The target was an acyltransferase from Gammaproteobacteria, or possibly one domain of it. Its binding site brought together helices, strands and loops, and offered a mixture of aromatic, aliphatic and polar side chains.

Target sequence: MEVRVDANVTLHPLNQGFANDLFTLTNSNRNFLREWLPWLDQVLTVDDTRHFIETAEKMAATGDAHSFAIVHLGTVCGVTGFNNINQPHHTGSIGYWLAQTHTGQGIATSAVRQLLNIGFTEYTLNRIEIRCALNNRRSRALPERLGFVYEGTLRQAEWLYDRFVDQALYALLKSDYRP

Starting sequence of the 69-residue minibinder: SFFSLFFNFKLVKEFFEKIEEELKKNGRLSEEIVEKLKKEIREEGRKKGAPDYMVQFLHREVDKFSPKN

Predicted structure:
Amino acid sequence: MEVRVDANVTLHPLNQGFANDLFTLTNSNRNFLREWLPWLDQVLTVDDTRHFIETAEKMAATGDAHSFAIVHLGTVCGVTGFNNINQPHHTGSIGYWLAQTHTGQGIATSAVRQLLNIGFTEYTLNRIEIRCALNNRRSRALPERLGFVYEGTLRQAEWLYDRFVDQALYALLKSDYRP
Amino acid sequence: SFFSLFFNFKLVKEFFEKIEEELKKNGRLSEEIVEKLKKEIREEGRKKGAPDYMVQFLHREVDKFSPKN
Repeated sequence: MEVRVDANVTLHPLNQGFANDLFTLTNSNRNFLREWLPWLDQVLTVDDTRHFIETAEKMAATGDAHSFAIVHLGTVCGVTGFNNINQPHHTGSIGYWLAQTHTGQGIATSAVRQLLNIGFTEYTLNRIEIRCALNNRRSRALPERLGFVYEGTLRQAEWLYDRFVDQALYALLKSDYRP
Repeated sequence: SFFSLFFNFKLVKEFFEKIEEELKKNGRLSEEIVEKLKKEIREEGRKKGAPDYMVQFLHREVDKFSPKN
């Protein structure tokens, strides 16, 4: 089901109807996304995007992840969602990315704010995490704006093509959440 | 990084195809095939750096078609 974020932005559960638009968006933003996202070399054809969407659909059906297309004024502009839910421990991890031309407009922040509401209510989560590359200032600004608690630096926690990068760990508890 | 799920979606595709192929033959997975697939998931997951939650997800999907189900 579509989730209304604001007058201009909706979230749509990923499905195969998004395959062409999402691949085109990924491919046209490849160099921009590759700076901080390690998976761009895995998505070389629309078929790769179809397999990614199929995986997202399967994990959504079991409650292990929930991924959404971000649609701004009718155009797919990125992806957000719970990339992992640890159901026994009521913990979820949120990820997000936007096309370059849609950054800096509050779109990802507004989308993630809506996901916090869904995560703490519909998905019965107690703890929501965001991990960002330590030096990715744009990505880190989002959990900071939303009141996440910085819990630490995970040293060399991610291999990013040719180097190890540190990750900043942010968390928000249900008891901290103000809808 | 954003999604290790998205890093490993080809692993998921591989094993769902194997499950479907076996189900076409028999309607259910034999206990022997369940254990074989679970071992392969662990081995391929380790080779490809799949996170534990991905391996556990695939194990649960195989178990749905076990004769014990």

All structures and effects on binding described here were estimated by computation, and none was tested experimentally.

The binder initially met the target through its N-terminal loop and its first and third helices. Each trial made one or more substitutions in the best design so far.

## Trial 1: F2V and M54F

Binding after F2V and M54F was predicted to be far worse than that of the starting design, which was retained. Binder Phe2 had rested against target Leu37, Gly95 and Tyr96, and binder Met54 against target Met59. The variant could not be placed reliably, and neither substitution could be blamed alone.

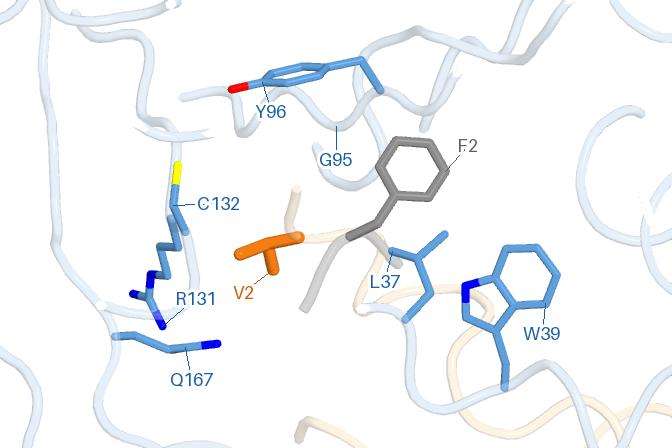
F2V is shown with the old side chain gray, the new one orange, and target residues including Leu37, Gly95 and Tyr96 blue. In every panel, a dashed line is a polar contact in that particular model; only those that persist from model to model count as bonds in the text.

## Trial 2: F6Y

With F6Y, the binder was expected to bind better, and the substitution was kept. Like phenylalanine, the tyrosine in helix 1 lay against target Trp39 and Phe52, but it also reached target Val43 and hydrogen-bonded to Trp97. The hydroxyl probably added a polar interaction without sacrificing aromatic packing.

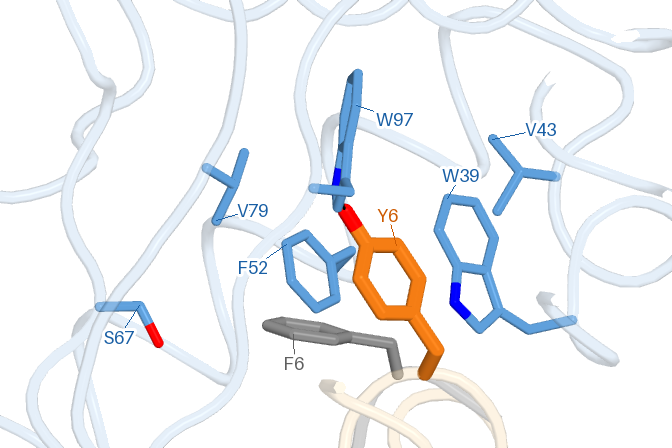
F6Y is shown among target Trp39, Val43, Phe52 and Trp97.

## Trial 3: F2Y and F7H

Together, F2Y and F7H seemed favorable to predicted binding, and both were carried forward. In the preceding model, binder Phe2 lay along target Val79, Thr80, Gly81, Asn83 and Gly95. Tyr2 instead met target Arg131, with a hydrogen bond between their backbones, while binder Ser1 paired with the backbone of target Tyr96. Binder His7 kept contact with target Pro38 but not Gln42. The rearranged terminus may explain the gain, though neither substitution was isolated.

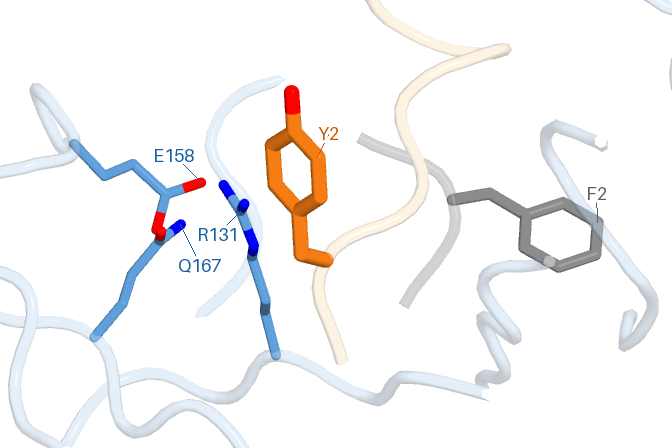
F2Y is shown near target Arg131, Glu158 and Gln167, with the old binder superimposed on the new pose.

## Trial 4: F9M

For this binder, F9M greatly hindered predicted binding and was discarded. Phe9 in helix 1 had nestled among target Gln42, Val43, Asp48, His51, Phe52 and Thr55. Methionine missed Val43 and Thr55, and binder Lys10 lost its hydrogen bond to the backbone of target Gln42. Despite new contacts elsewhere, a flexible chain apparently could not replace the broad ring.

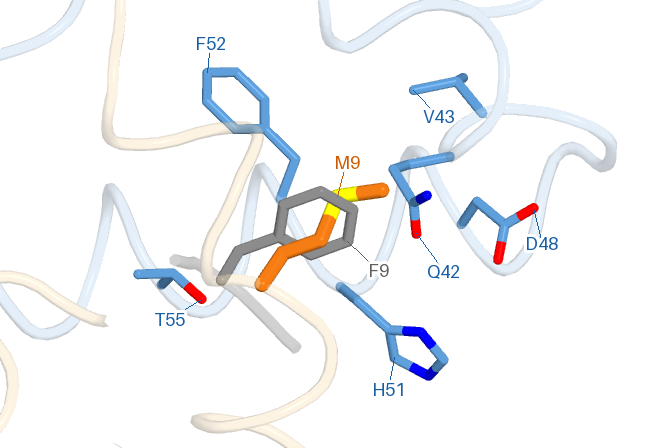
F9M is shown with target Gln42, Val43, Asp48, His51, Phe52 and Thr55.

## Trial 5: Y2D and F57W

The binder with Y2D and F57W was predicted to bind more avidly, and it became the best design so far. In helix 3, Trp57 preserved the packing against target Lys58, Met59 and Asp64 and added a hydrogen bond to Thr62, which a phenylalanine ring cannot supply. Binder Asp2 left target Arg131 to touch Pro38 and hydrogen-bond to Trp39, although it approached the similarly charged Glu158. Binder Phe3 also gained contact with target Phe52 and Ser67. Each substitution's share remained unknown.

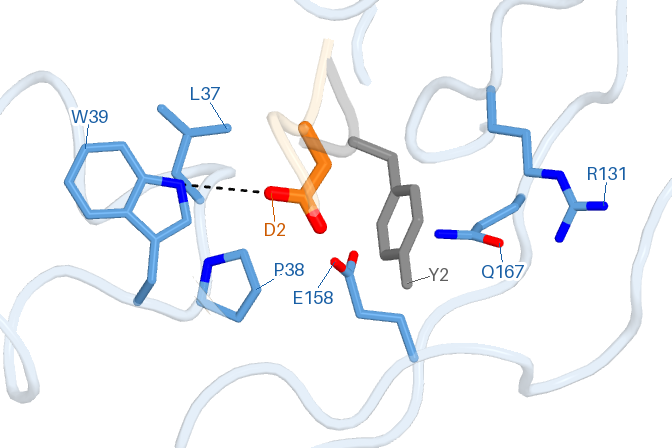
Y2D is shown with target Pro38, Trp39, Arg131 and Glu158.

## Trial 6: F9I and Y53L

Carrying F9I and Y53L, the modeled complex appeared less stable, so neither was kept. Binder Ile9 retained only target His51 and Phe52, and neighboring Lys10 lost its hydrogen bond to target Gln42 and its salt bridge to Asp48. Leu53 in helix 3 still touched target Asn84 and added Asn86, making the losses around position 9 the likelier cause.

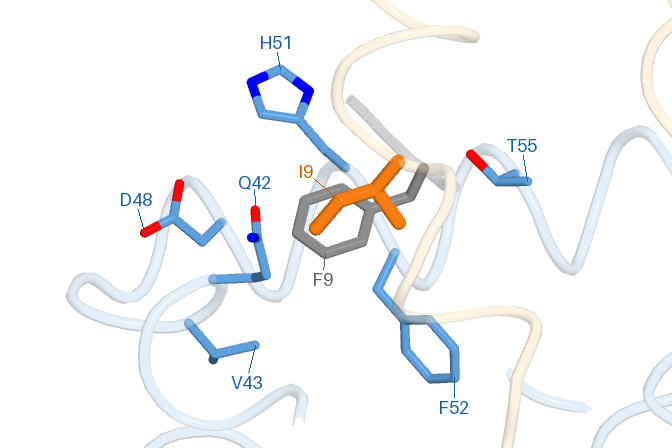
F9I is shown among target residues including Val43, Asp48, His51 and Phe52.

## Trial 7: K13S

Predicted binding after K13S was on par with that of the best design so far, which stayed unchanged. Serine in helix 1 touched target His51 as lysine had, suggesting that a long, charged chain was dispensable there. Binder Asp2 lost its hydrogen bond to target Trp39 with little apparent net cost.

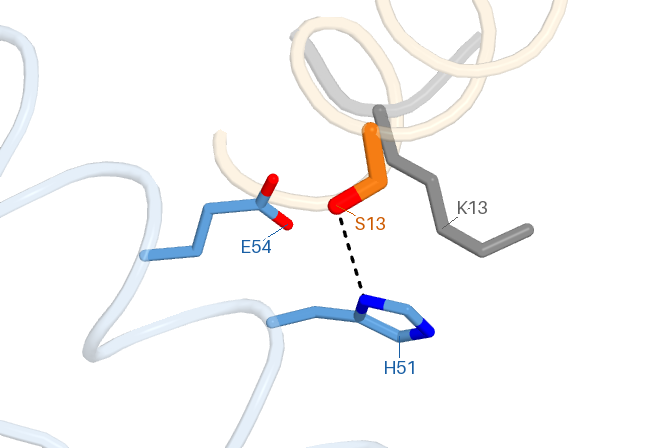
K13S is shown beside target His51 and Glu54.

## Trial 8: L5F and W57M

Once L5F and W57M were made, the binder was expected to bind far worse, and both were dropped. Leu5 in helix 1 had fitted against target Phe52, Thr55 and Ala56, while binder Trp57 had supplied packing and the bond to target Thr62. Crowding at position 5 or loss of the indole could have mattered, but no dependable model of the complex emerged.

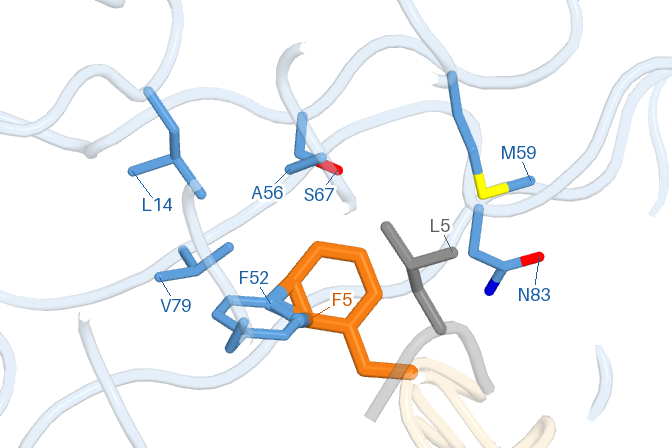
L5F is shown with target Phe52, Ala56, Met59 and Ser67.

## Trial 9: L5H and K13S

When placed in the best design so far, L5H and K13S seemed highly unfavorable to computed binding and were not adopted. Binder His5 abandoned leucine's contacts on the target helix for target Asn83, and the binder's N-terminal contacts shifted. Binder Ser13 kept target His51 and hydrogen-bonded to Glu54. Since K13S alone had been about neutral, the more polar ring at position 5 was probably responsible.

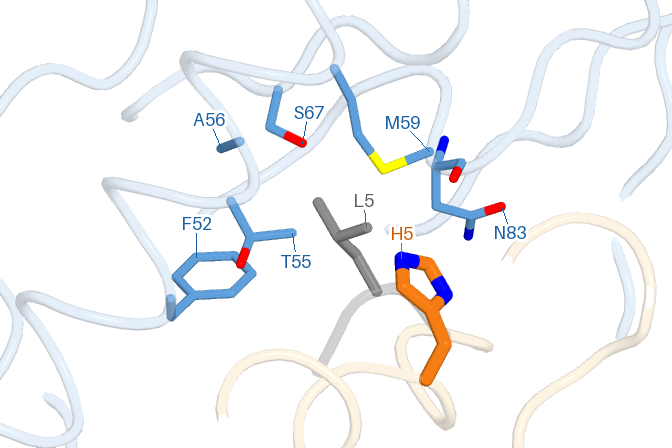
L5H is shown with target Phe52, Thr55, Ala56 and Asn83.

## Trial 10: K10E and Y53L

The pair K10E and Y53L severely hindered predicted binding and was set aside. Lys10 in helix 1 had formed a salt bridge with target Asp48 and bonded to the Gln42 backbone, while binder Tyr53 had touched target Asn84. Glutamate would plausibly repel Asp48, but the variant's placement was uncertain and the two effects could not be separated.

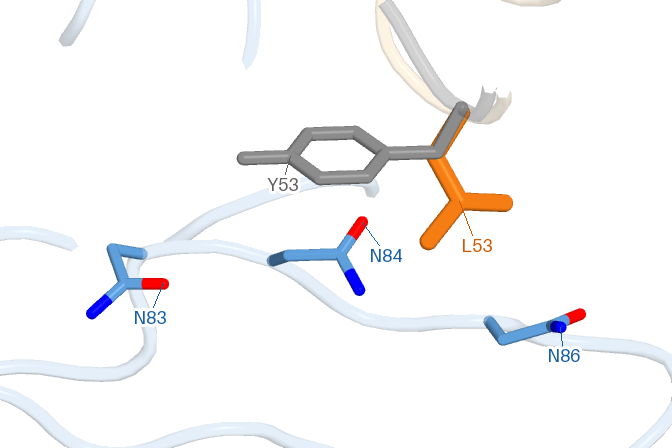
Y53L is shown near target Asn83, Asn84 and Asn86, with the variant overlaid on the earlier design's pose.

## Trial 11: F3V

The binder with F3V was predicted to bind less avidly, so Phe3 stayed. From the N-terminal loop, its ring had spanned target Phe52, Ser67, Val79, Thr80, Gly81, Asn83 and Gly95. Valine kept Val79 and Gly95 and picked up Tyr96 and Trp97, but seemed too small to bridge the target's helix and strands. Binder Ser4 also lost its hydrogen bond to target Asn83.

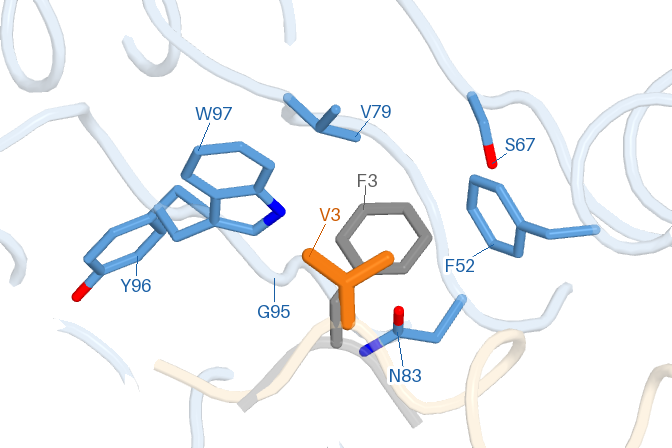
F3V is shown among target Phe52, Ser67, Val79, Gly95 and Trp97.

## Trial 12: V12S and E61L

With V12S and E61L, the modeled complex appeared much less stable, and the pair was rejected. Ser12 in helix 1 replaced valine's packing against target Thr55 with a hydrogen bond, and binder Lys10 lost its bond to target Gln42. Glu61 in helix 3 had only grazed target Thr62, and leucine found no lasting partner. Lost nonpolar packing may have contributed, but the contacts did not fully explain so large a drop.

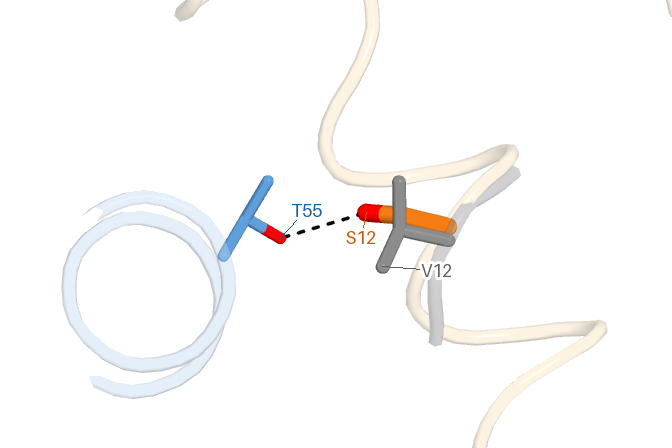
V12S is shown beside target Thr55.

## Trial 13: S4T and K13R

Binding after S4T and K13R was computed to be about level with that of the best design so far, and neither was retained. Binder Thr4 bonded to target Asn83 through its backbone, where serine had used its side chain, and binder Arg13 still touched target His51. Both conservative substitutions thus preserved their partners.

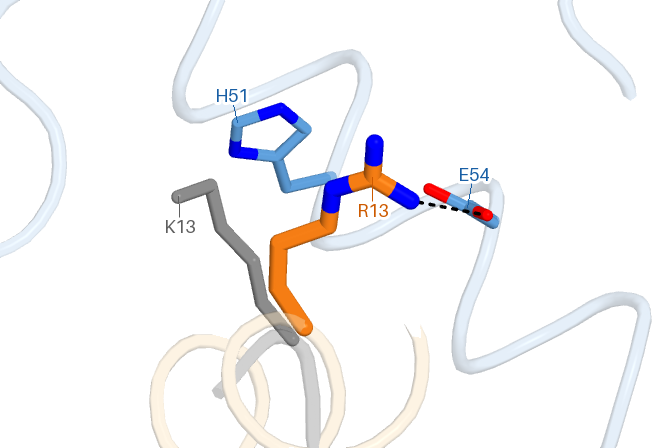
K13R is shown beside target His51 and Glu54.

## Trial 14: F9T and K10Y

Given F9T and K10Y, the binder was expected to bind far worse, so the earlier residues remained. The pair removed both the ring that had lain between target Val43 and Thr55 and the charge that had paired with target Asp48. Either loss could have hurt, and the new complex was too uncertain to interpret.

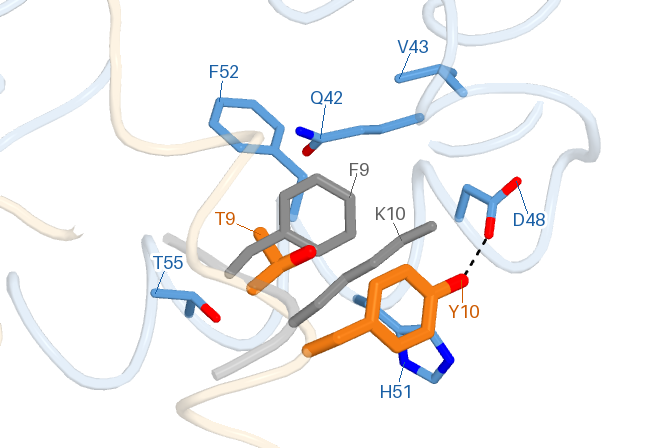
F9T and K10Y are shown with target Gln42, Val43, Asp48, His51, Phe52 and Thr55.

## Trial 15: E61Q

The substitution E61Q seemed inconsequential for predicted binding and was not carried forward. Glutamine, like glutamate, merely brushed target Thr62, suggesting that charge mattered little at this edge. A new hydrogen bond from binder Trp57 to target Asp64 brought no evident benefit.

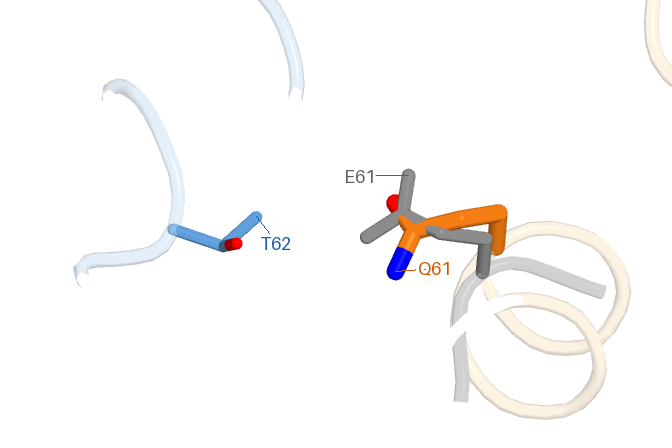
E61Q is shown beside target Thr62.

## Trial 16: L5Y and V12N

For this binder, L5Y and V12N greatly hindered predicted binding, and both were discarded. Binder Leu5 and Val12 had each presented a nonpolar surface to the target helix around Thr55. Bulkier tyrosine and polar asparagine may have suited it poorly, although no trustworthy arrangement was available to show how.

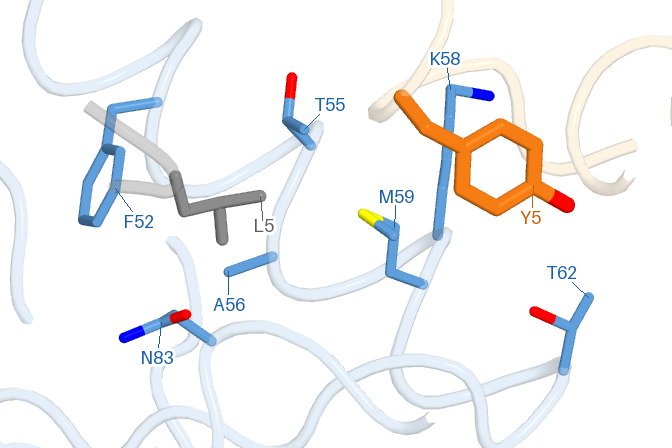
L5Y is shown near target Phe52, Thr55, Ala56 and Met59, with the variant overlaid on the earlier design's pose.

## The final design and its interface

The best design overall came from trial 5 and was predicted to bind far better than the start. Its net substitutions were F2D, F6Y, F7H and F57W, and its interface was modeled with confidence.

Final sequence: SDFSLYHNFKLVKEFFEKIEEELKKNGRLSEEIVEKLKKEIREEGRKKGAPDYMVQWLHREVDKFSPKN

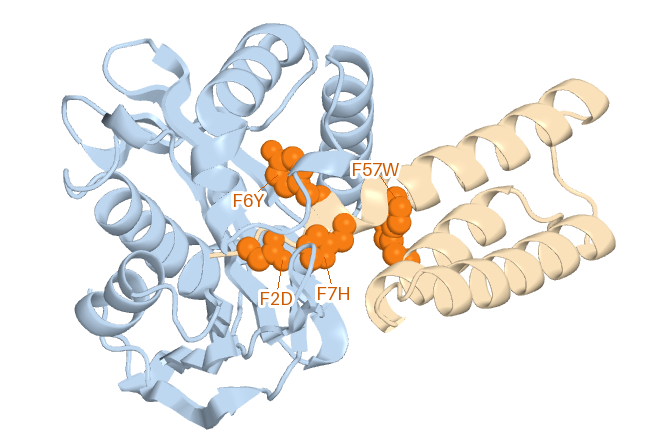
The whole final complex is shown with the target pale blue, the binder pale orange, and side chains that differ from the start as orange spheres.

The predictions favored an interface carried by the binder's N-terminal loop and first helix. They preferred phenylalanine at positions 3 and 9, leucine at 5 and tyrosine at 6, all gathered around target Phe52, with the tyrosine also bonding to target Trp97. Paired substitutions gave less direct support for a positive residue at 10 facing target Asp48, a small nonpolar residue at 12 against target Thr55, and tryptophan at 57 beside target Thr62.

Binder position 2 did not require a ring, and positions 4, 13 and 61 tolerated the polar alternatives tried. The predictions argued against replacing the rings at 3 or 9 with smaller or more flexible chains and, more tentatively, against rings at 5, negative charge at 10 and polar side chains at 12.